The target was a MaoC-like domain-containing protein from Blastochloris, and the sequence used may represent a single domain of it. The site was a face formed by β-strands and their adjoining loops.

Target sequence: MTSTADSLQPSWPEAASPKPLWPHPGDRFEKTFTFSAAEISDFATRCGDTNPLHHDADYAANSRFRGLIACGPHTSAVFIALIANWFARDWEIIGQEFQVRFDQAVRVDTPVRMAWTVAEIDTNSAGTRAKLVVTGAAVDPAGRPVLTGRASVVLWAKAG

Starting design, a 64-residue minibinder: GIKERIRQLYDRLMRLLVQLLAAELKAAQTGNEAGYAPRIASLKRQIYETQEQLAEAREEEERQ

Predicted starting complex, target first:
Amino acid sequence: MTSTADSLQPSWPEAASPKPLWPHPGDRFEKTFTFSAAEISDFATRCGDTNPLHHDADYAANSRFRGLIACGPHTSAVFIALIANWFARDWEIIGQEFQVRFDQAVRVDTPVRMAWTVAEIDTNSAGTRAKLVVTGAAVDPAGRPVLTGRASVVLWAKAG
Amino acid sequence: GIKERIRQLYDRLMRLLVQLLAAELKAAQTGNEAGYAPRIASLKRQIYETQEQLAEAREEEERQ
């Protein structure tokens, strides 16, 4: 039995389509992430990071953090991946450079609200490629910053 | 110089975004959207103004 979905046209008409609309300065996207103990330990293990603050709940509970914390490479990877996942919906994307400041430890089981804004866009004269600079921040439930950052990425129209 | 100004404008955008996220979070947690609305609007204006200043600074950098 053929469903109605089989008759849908999911793609843009190529010959009649205008040039792709690029992101604009001020565009904002966000997502909230929580880091479980298992995720924290698994990521740190893959990085070769043996710091007991990422693995040993009893050790971490007796530290100044009063519990496990995610390692910096883990939190920064999730923060940057939000950029890629957002833009890859509509464009081909490659990251070029990022800077991340670790403002506070990211505690286990604590929701972190991560957001990025488009700060700049520079399109080539042919309109086929755009370089973006985005600025970002992540806050804990008290509104305290845990990450701040900047990244540059290049976007192209998807091949089809 | 101009490169320092551009770096300072990026830093300002990051700090304003932190403040905006914090204010929005507090508004939702307390249920006091109206009480936080003026601060949220002010932060959004400051972000917009900073982005305009960044665009101007980039144009100046291109002229140098």

The binder met this face with two helices, helix 1 making most of the contacts. Each step introduced substitutions into the best binder so far, termed the template, and was compared with it. All structures and binding effects were computed and would need confirming by experiment.

The first step was L21Y. In helix 1, L21 lay against target R113, A115, A137 and V139, with a backbone hydrogen bond to R113. Predicted binding decreased sharply, and the template was kept. The variant could not be placed reliably on the target, so its contacts were unknown. The larger, rigid tyrosine may have been a poor fit for the space that leucine filled.

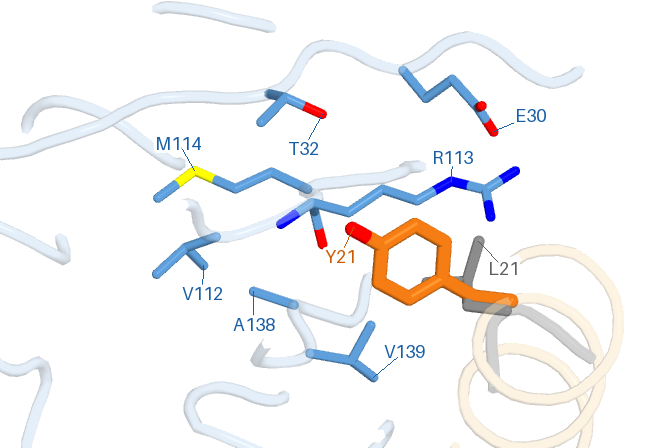
L21Y laid onto the earlier design's pose near target R113, M114 and V139, with the old side chain in gray, the new one in orange and target residues in blue. Only one of the repeated predictions is pictured each time, with dashes for its possible hydrogen bonds; the description keeps to bonds found in a majority of the models.

Next, L17E replaced a helix 1 leucine that touched target A115, G136 and A137. Modelled binding rose substantially, and this variant became the template. E17 stayed against G136 and A137, formed a salt bridge with target R28 and hydrogen-bonded to target T117, while the backbone bond from binder L21 was lost. The carboxylate probably satisfied polar partners that leucine could not use.

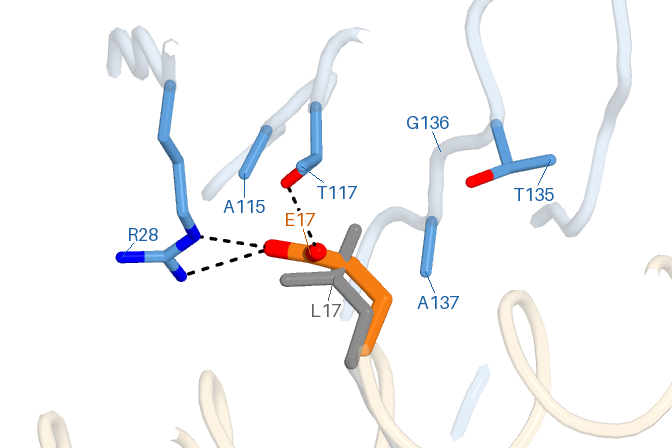
L17E among target R28, T117, G136 and A137.

Y10F removed the hydroxyl from a helix 1 tyrosine that hydrogen-bonded to target E120 and also contacted V133 and R150. Predicted binding held, so Y10 stayed. F10 kept the packing and reached target T135, while binder M14 lost contact with target T148. The hydrogen bond seemed to add little, or was offset by the new contact.

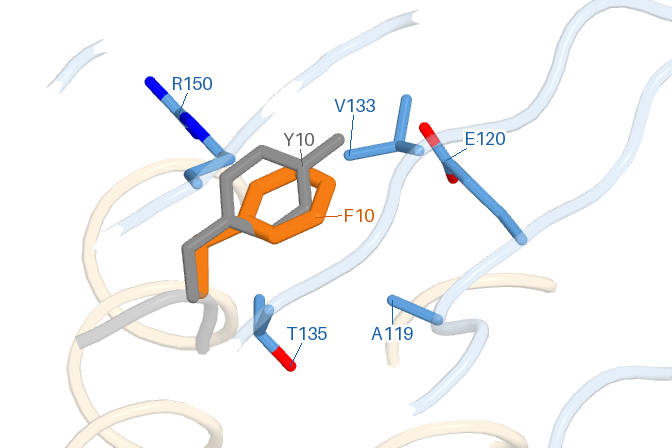
Y10F beside target E120, V133, T135 and R150.

In helix 2, R58H altered an arginine that rested against target E120 in a salt bridge. The computed effect was a reduction in binding, and R58 was retained. H58 still touched E120, but with a hydrogen bond replacing the ion pair. Histidine is shorter and mostly uncharged at neutral pH, which probably made it a poorer partner for the acid.

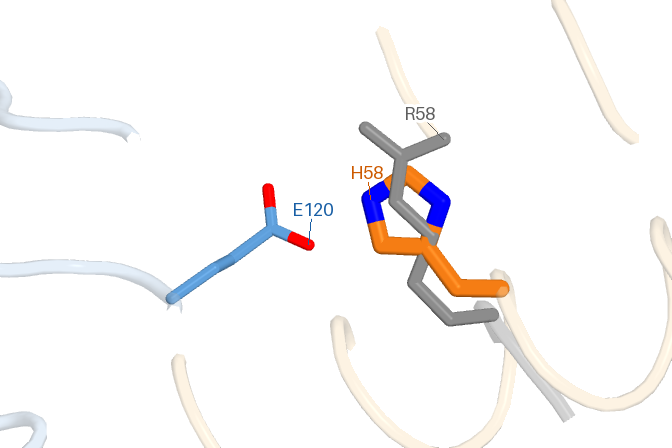
R58H next to target E120.

E17W placed tryptophan where glutamate had engaged target R28 and T117 and lain against G136 and A137. Relative to the template, the variant was predicted to bind far worse and was discarded. No dependable binding arrangement emerged. Tryptophan could not supply the salt bridge, and its indole was probably too bulky for this position.

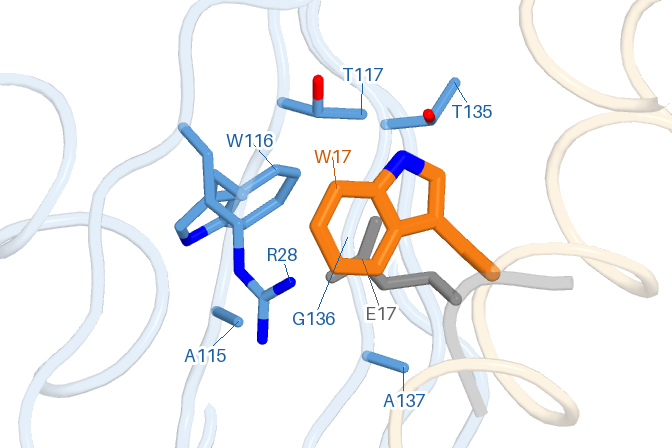
E17W with target R28, A115, T117 and A137.

L54P changed a helix 2 leucine in contact with target A119 and E120. Predicted binding decreased, leaving the template as it was. P54 only grazed E120, and nearby contacts shifted, with binder Y10 packing against target T135 in place of E120. Proline offers less nonpolar surface and lacks the amide hydrogen that a helix uses, so both lost packing and distortion may have contributed.

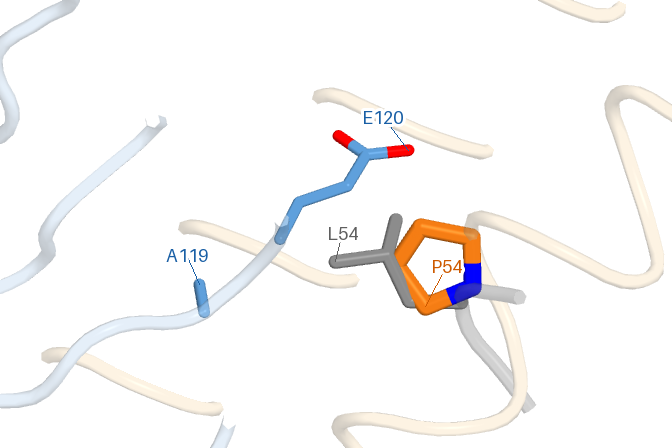
L54P opposite target A119 and E120.

L25A shortened a leucine late in helix 1 that leaned on the target loop at P141. Modelled binding held steady, and the substitution was not adopted. A25 merely brushed the loop, and binder Q29 lost its hydrogen bond to the P141 backbone, although binder M14, V18 and L21 gained contacts. This edge of the interface appeared able to compensate for a smaller side chain.

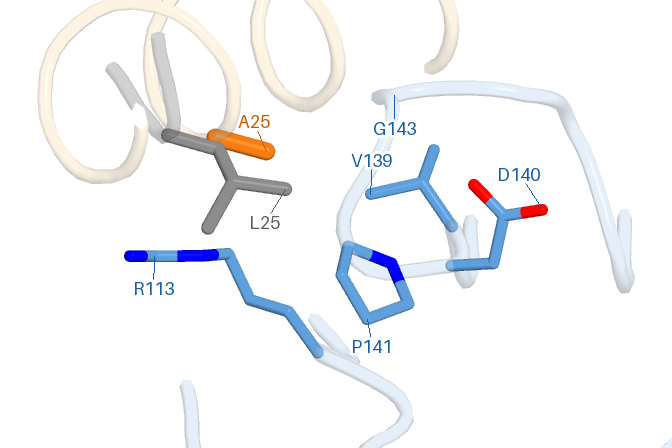
L25A near target R113, V139, P141 and G143.

The following step, L13I, exchanged a helix 1 leucine touching target T135 for its isomer. Predicted binding worsened greatly, so L13 remained. I13 still touched T135, but binder E17 no longer rested against target R28 or A137, and binder Y10 shifted its packing. Branching at the β-carbon may have disturbed how the helix sat, although the contacts did not fully explain so large a loss.

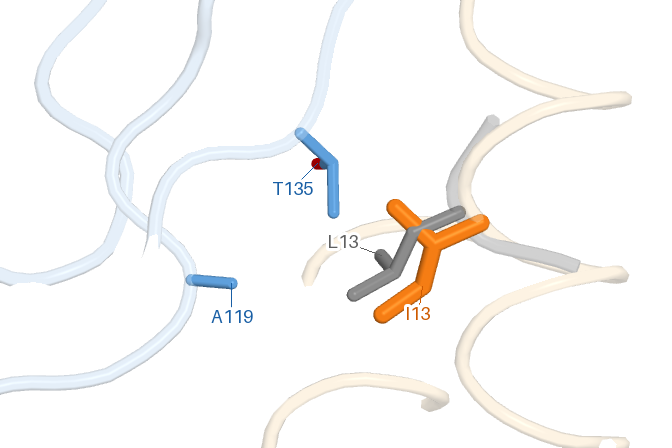
L13I facing target A119 and T135.

Y10H and A28E were introduced together in helix 1. Binder Y10 had contacted target E120, V133 and R150, whereas binder A28 had no consistent partner. The computed effect was an improvement, and both substitutions entered the template. H10 hydrogen-bonded to E120 and R150, E28 formed a salt bridge with target R113, and binder L13 gained contact with target A119. Imidazole can both donate and accept hydrogen bonds, and glutamate complements arginine, so either substitution could have helped; their contributions were not separated.

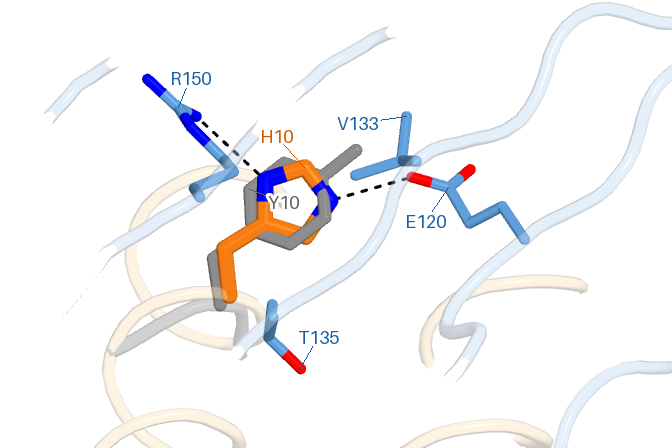
Y10H among target E120, V133, T135 and R150.

Q51I replaced a helix 2 glutamine that touched target P25 and hydrogen-bonded to the backbone of target V118. The variant was predicted to bind better and became the template. I51 kept the P25 contact without the hydrogen bond, while binder H10 gained contact with target T135 and binder E17 with target A115. A nonpolar side chain may have suited the proline ring and cost less to remove from water.

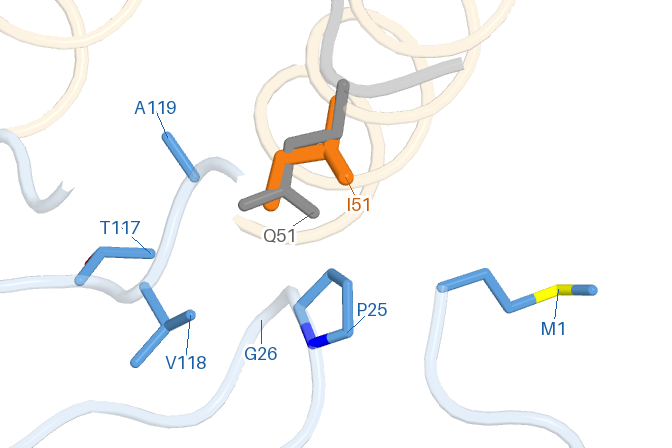
Q51I near target P25, G26 and V118.

L21E put an acid in place of the leucine lying against target R113, A115, A137 and V139. Predicted binding showed a large decrease, and L21 was kept. E21 formed salt bridges with target R28 and R113 but lost contact with A137. The new ion pairs probably failed to repay the cost of placing a charge on a nonpolar patch, close to the binder's own E17 and E24.

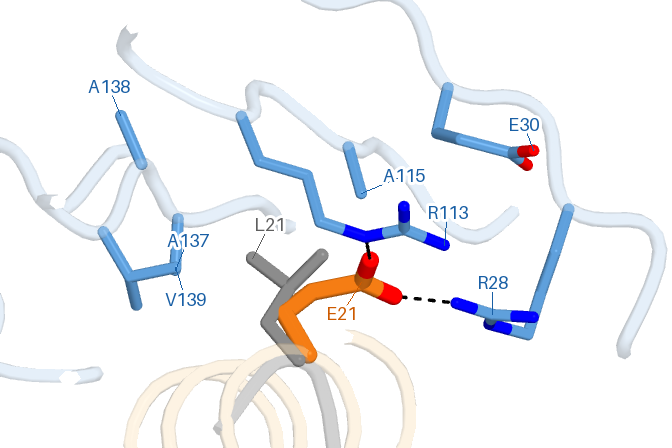
L21E with target R28, R113, A115 and V139.

L13H and I51M were then combined. Binder L13 had touched target A119 and T135, and binder I51 target P25. Modelled binding dropped, and neither was carried forward. H13 added contact with target T117 and a hydrogen bond to T135, M51 moved from P25 to target G26 and A119, and binder E17 lost packing against target R28 and A115. The disturbance around E17 recalled L13I, but the loss could not be assigned to either substitution alone.

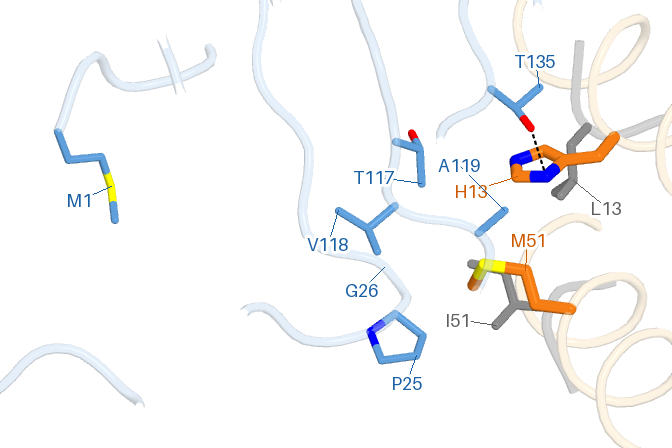
L13H and I51M with target P25, G26, T117, A119 and T135.

Y48R changed a helix 2 tyrosine resting on target G26. Predicted binding held, and the template was unchanged. R48 found no lasting partner on the target, suggesting that the tyrosine's contact had contributed little.

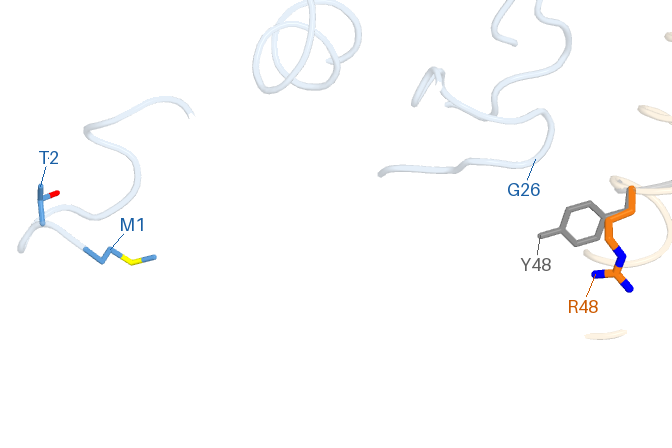
Y48R near target M1, T2 and G26.

Q29N shortened the helix 1 glutamine that hydrogen-bonded to the backbone of target P141. The computed effect on binding was neutral, so Q29 stayed. N29 made only glancing contact with P141. As with L25A, the hydrogen bond seemed dispensable, perhaps because water could readily replace it.

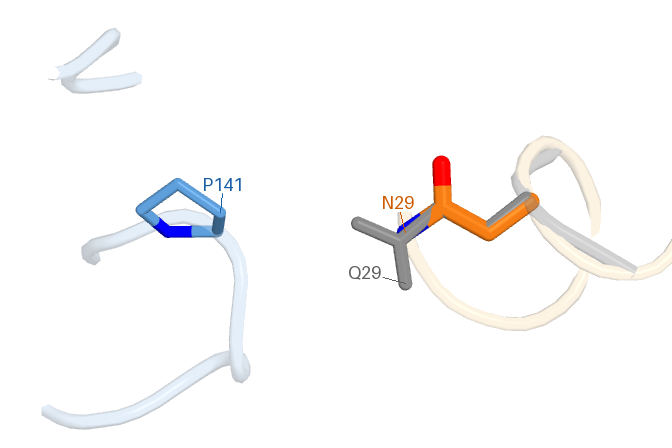
Q29N beside target P141.

L21F introduced a nonpolar ring where leucine contacted target R113, A115, A137 and V139. The variant was predicted to bind much worse and was set aside. F21 lost A137 and reached target E30 and M114, while binder E17, A22 and L25 lost their respective contacts with target G136, G143 and P141. The ring probably pushed helix 1 out of position. Together with L21Y and L21E, this suggested that size and shape mattered here as well as hydrophobicity.

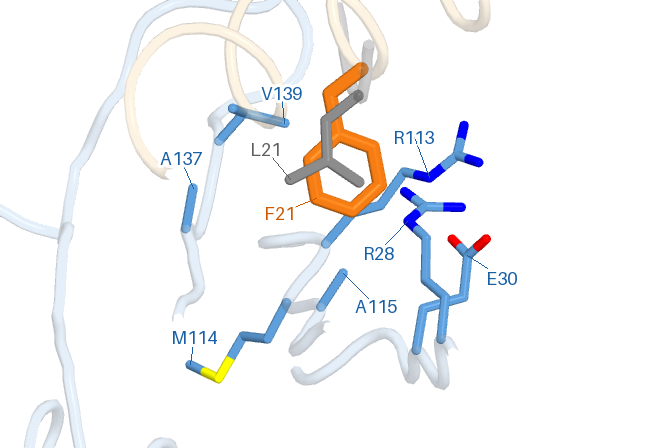
L21F among target E30, R113, M114, A115 and V139.

E28D shortened the binder glutamate paired with target R113. Predicted binding showed no clear change, and E28 was retained. D28 preserved the salt bridge, and binder E24 no longer sat close to the like charge of target E30. The long, flexible arginine could presumably reach either acid.

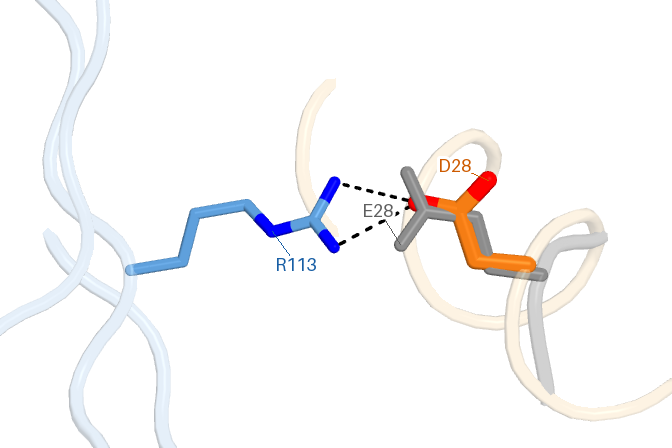
E28D opposite target R113.

L25I altered the binder leucine that leaned on target P141. Modelled binding remained level, and the template stood. I25 rested against target R113 instead. Consistent with L25A, this position appeared to tolerate different aliphatic side chains.

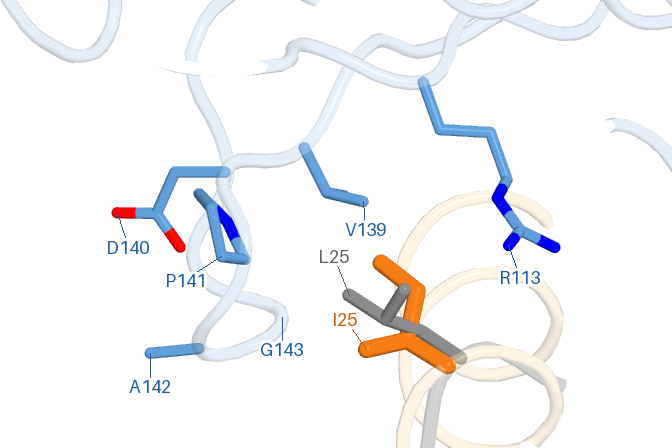
L25I near target R113, V139 and P141.

E52R reversed the charge of a helix 2 residue that had no persistent target contact. Predicted binding held, so E52 stayed. R52 did not engage the target either, which probably explained the lack of effect.

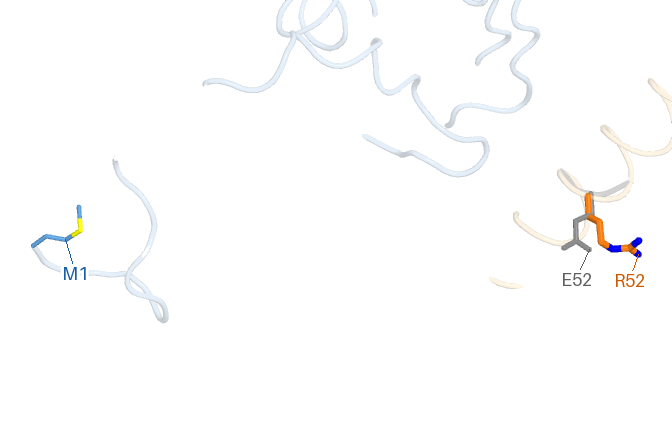
E52R with target M1.

The best design overall carried Y10H, L17E, A28E and Q51I. It was predicted to bind far better than the starting design, and its interface was modelled with confidence.

Final sequence: GIKERIRQLHDRLMRLEVQLLAAELKAEQTGNEAGYAPRIASLKRQIYETIEQLAEAREEEERQ

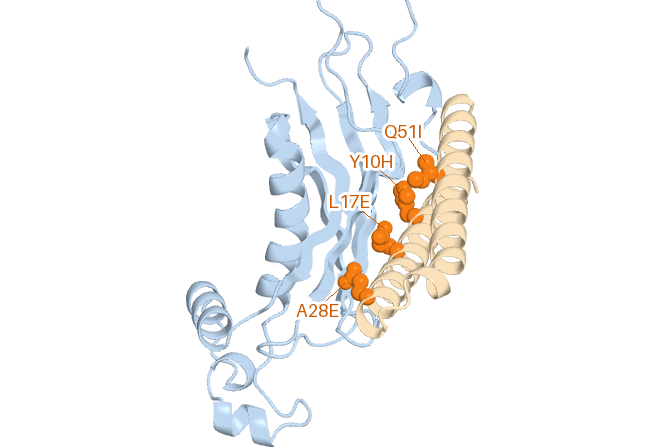
The final complex, with the target in pale blue, the binder in pale orange and side chains that differ from the start as orange spheres.

Against this target, the predictions favored a helix that laid aliphatic side chains on the strands, with charged residues meeting the polar groups around them. Binder position 21 was best served by leucine against target A115, A137 and V139, and position 13 by leucine against target A119 and T135. Position 17 favored glutamate, paired with target R28 and T117, which gave the largest predicted gain. In helix 2, the preferred residues were isoleucine at 51 against target P25, leucine at 54 against target A119 and E120, and arginine at 58 paired with E120. Histidine at 10, near target E120 and R150, and glutamate at 28, facing target R113, were favored as a pair, and aspartate served about as well at 28.

Binder positions 25, 29, 48 and 52 tolerated the substitutions tried. The predictions argued against aromatic rings at 21, tryptophan at 17, isoleucine at 13, proline at 54 and giving up the salt bridge at 58. They also disfavored an acid at 21 despite its new salt bridges, suggesting that ion pairs helped only where they did not displace well-fitted nonpolar packing.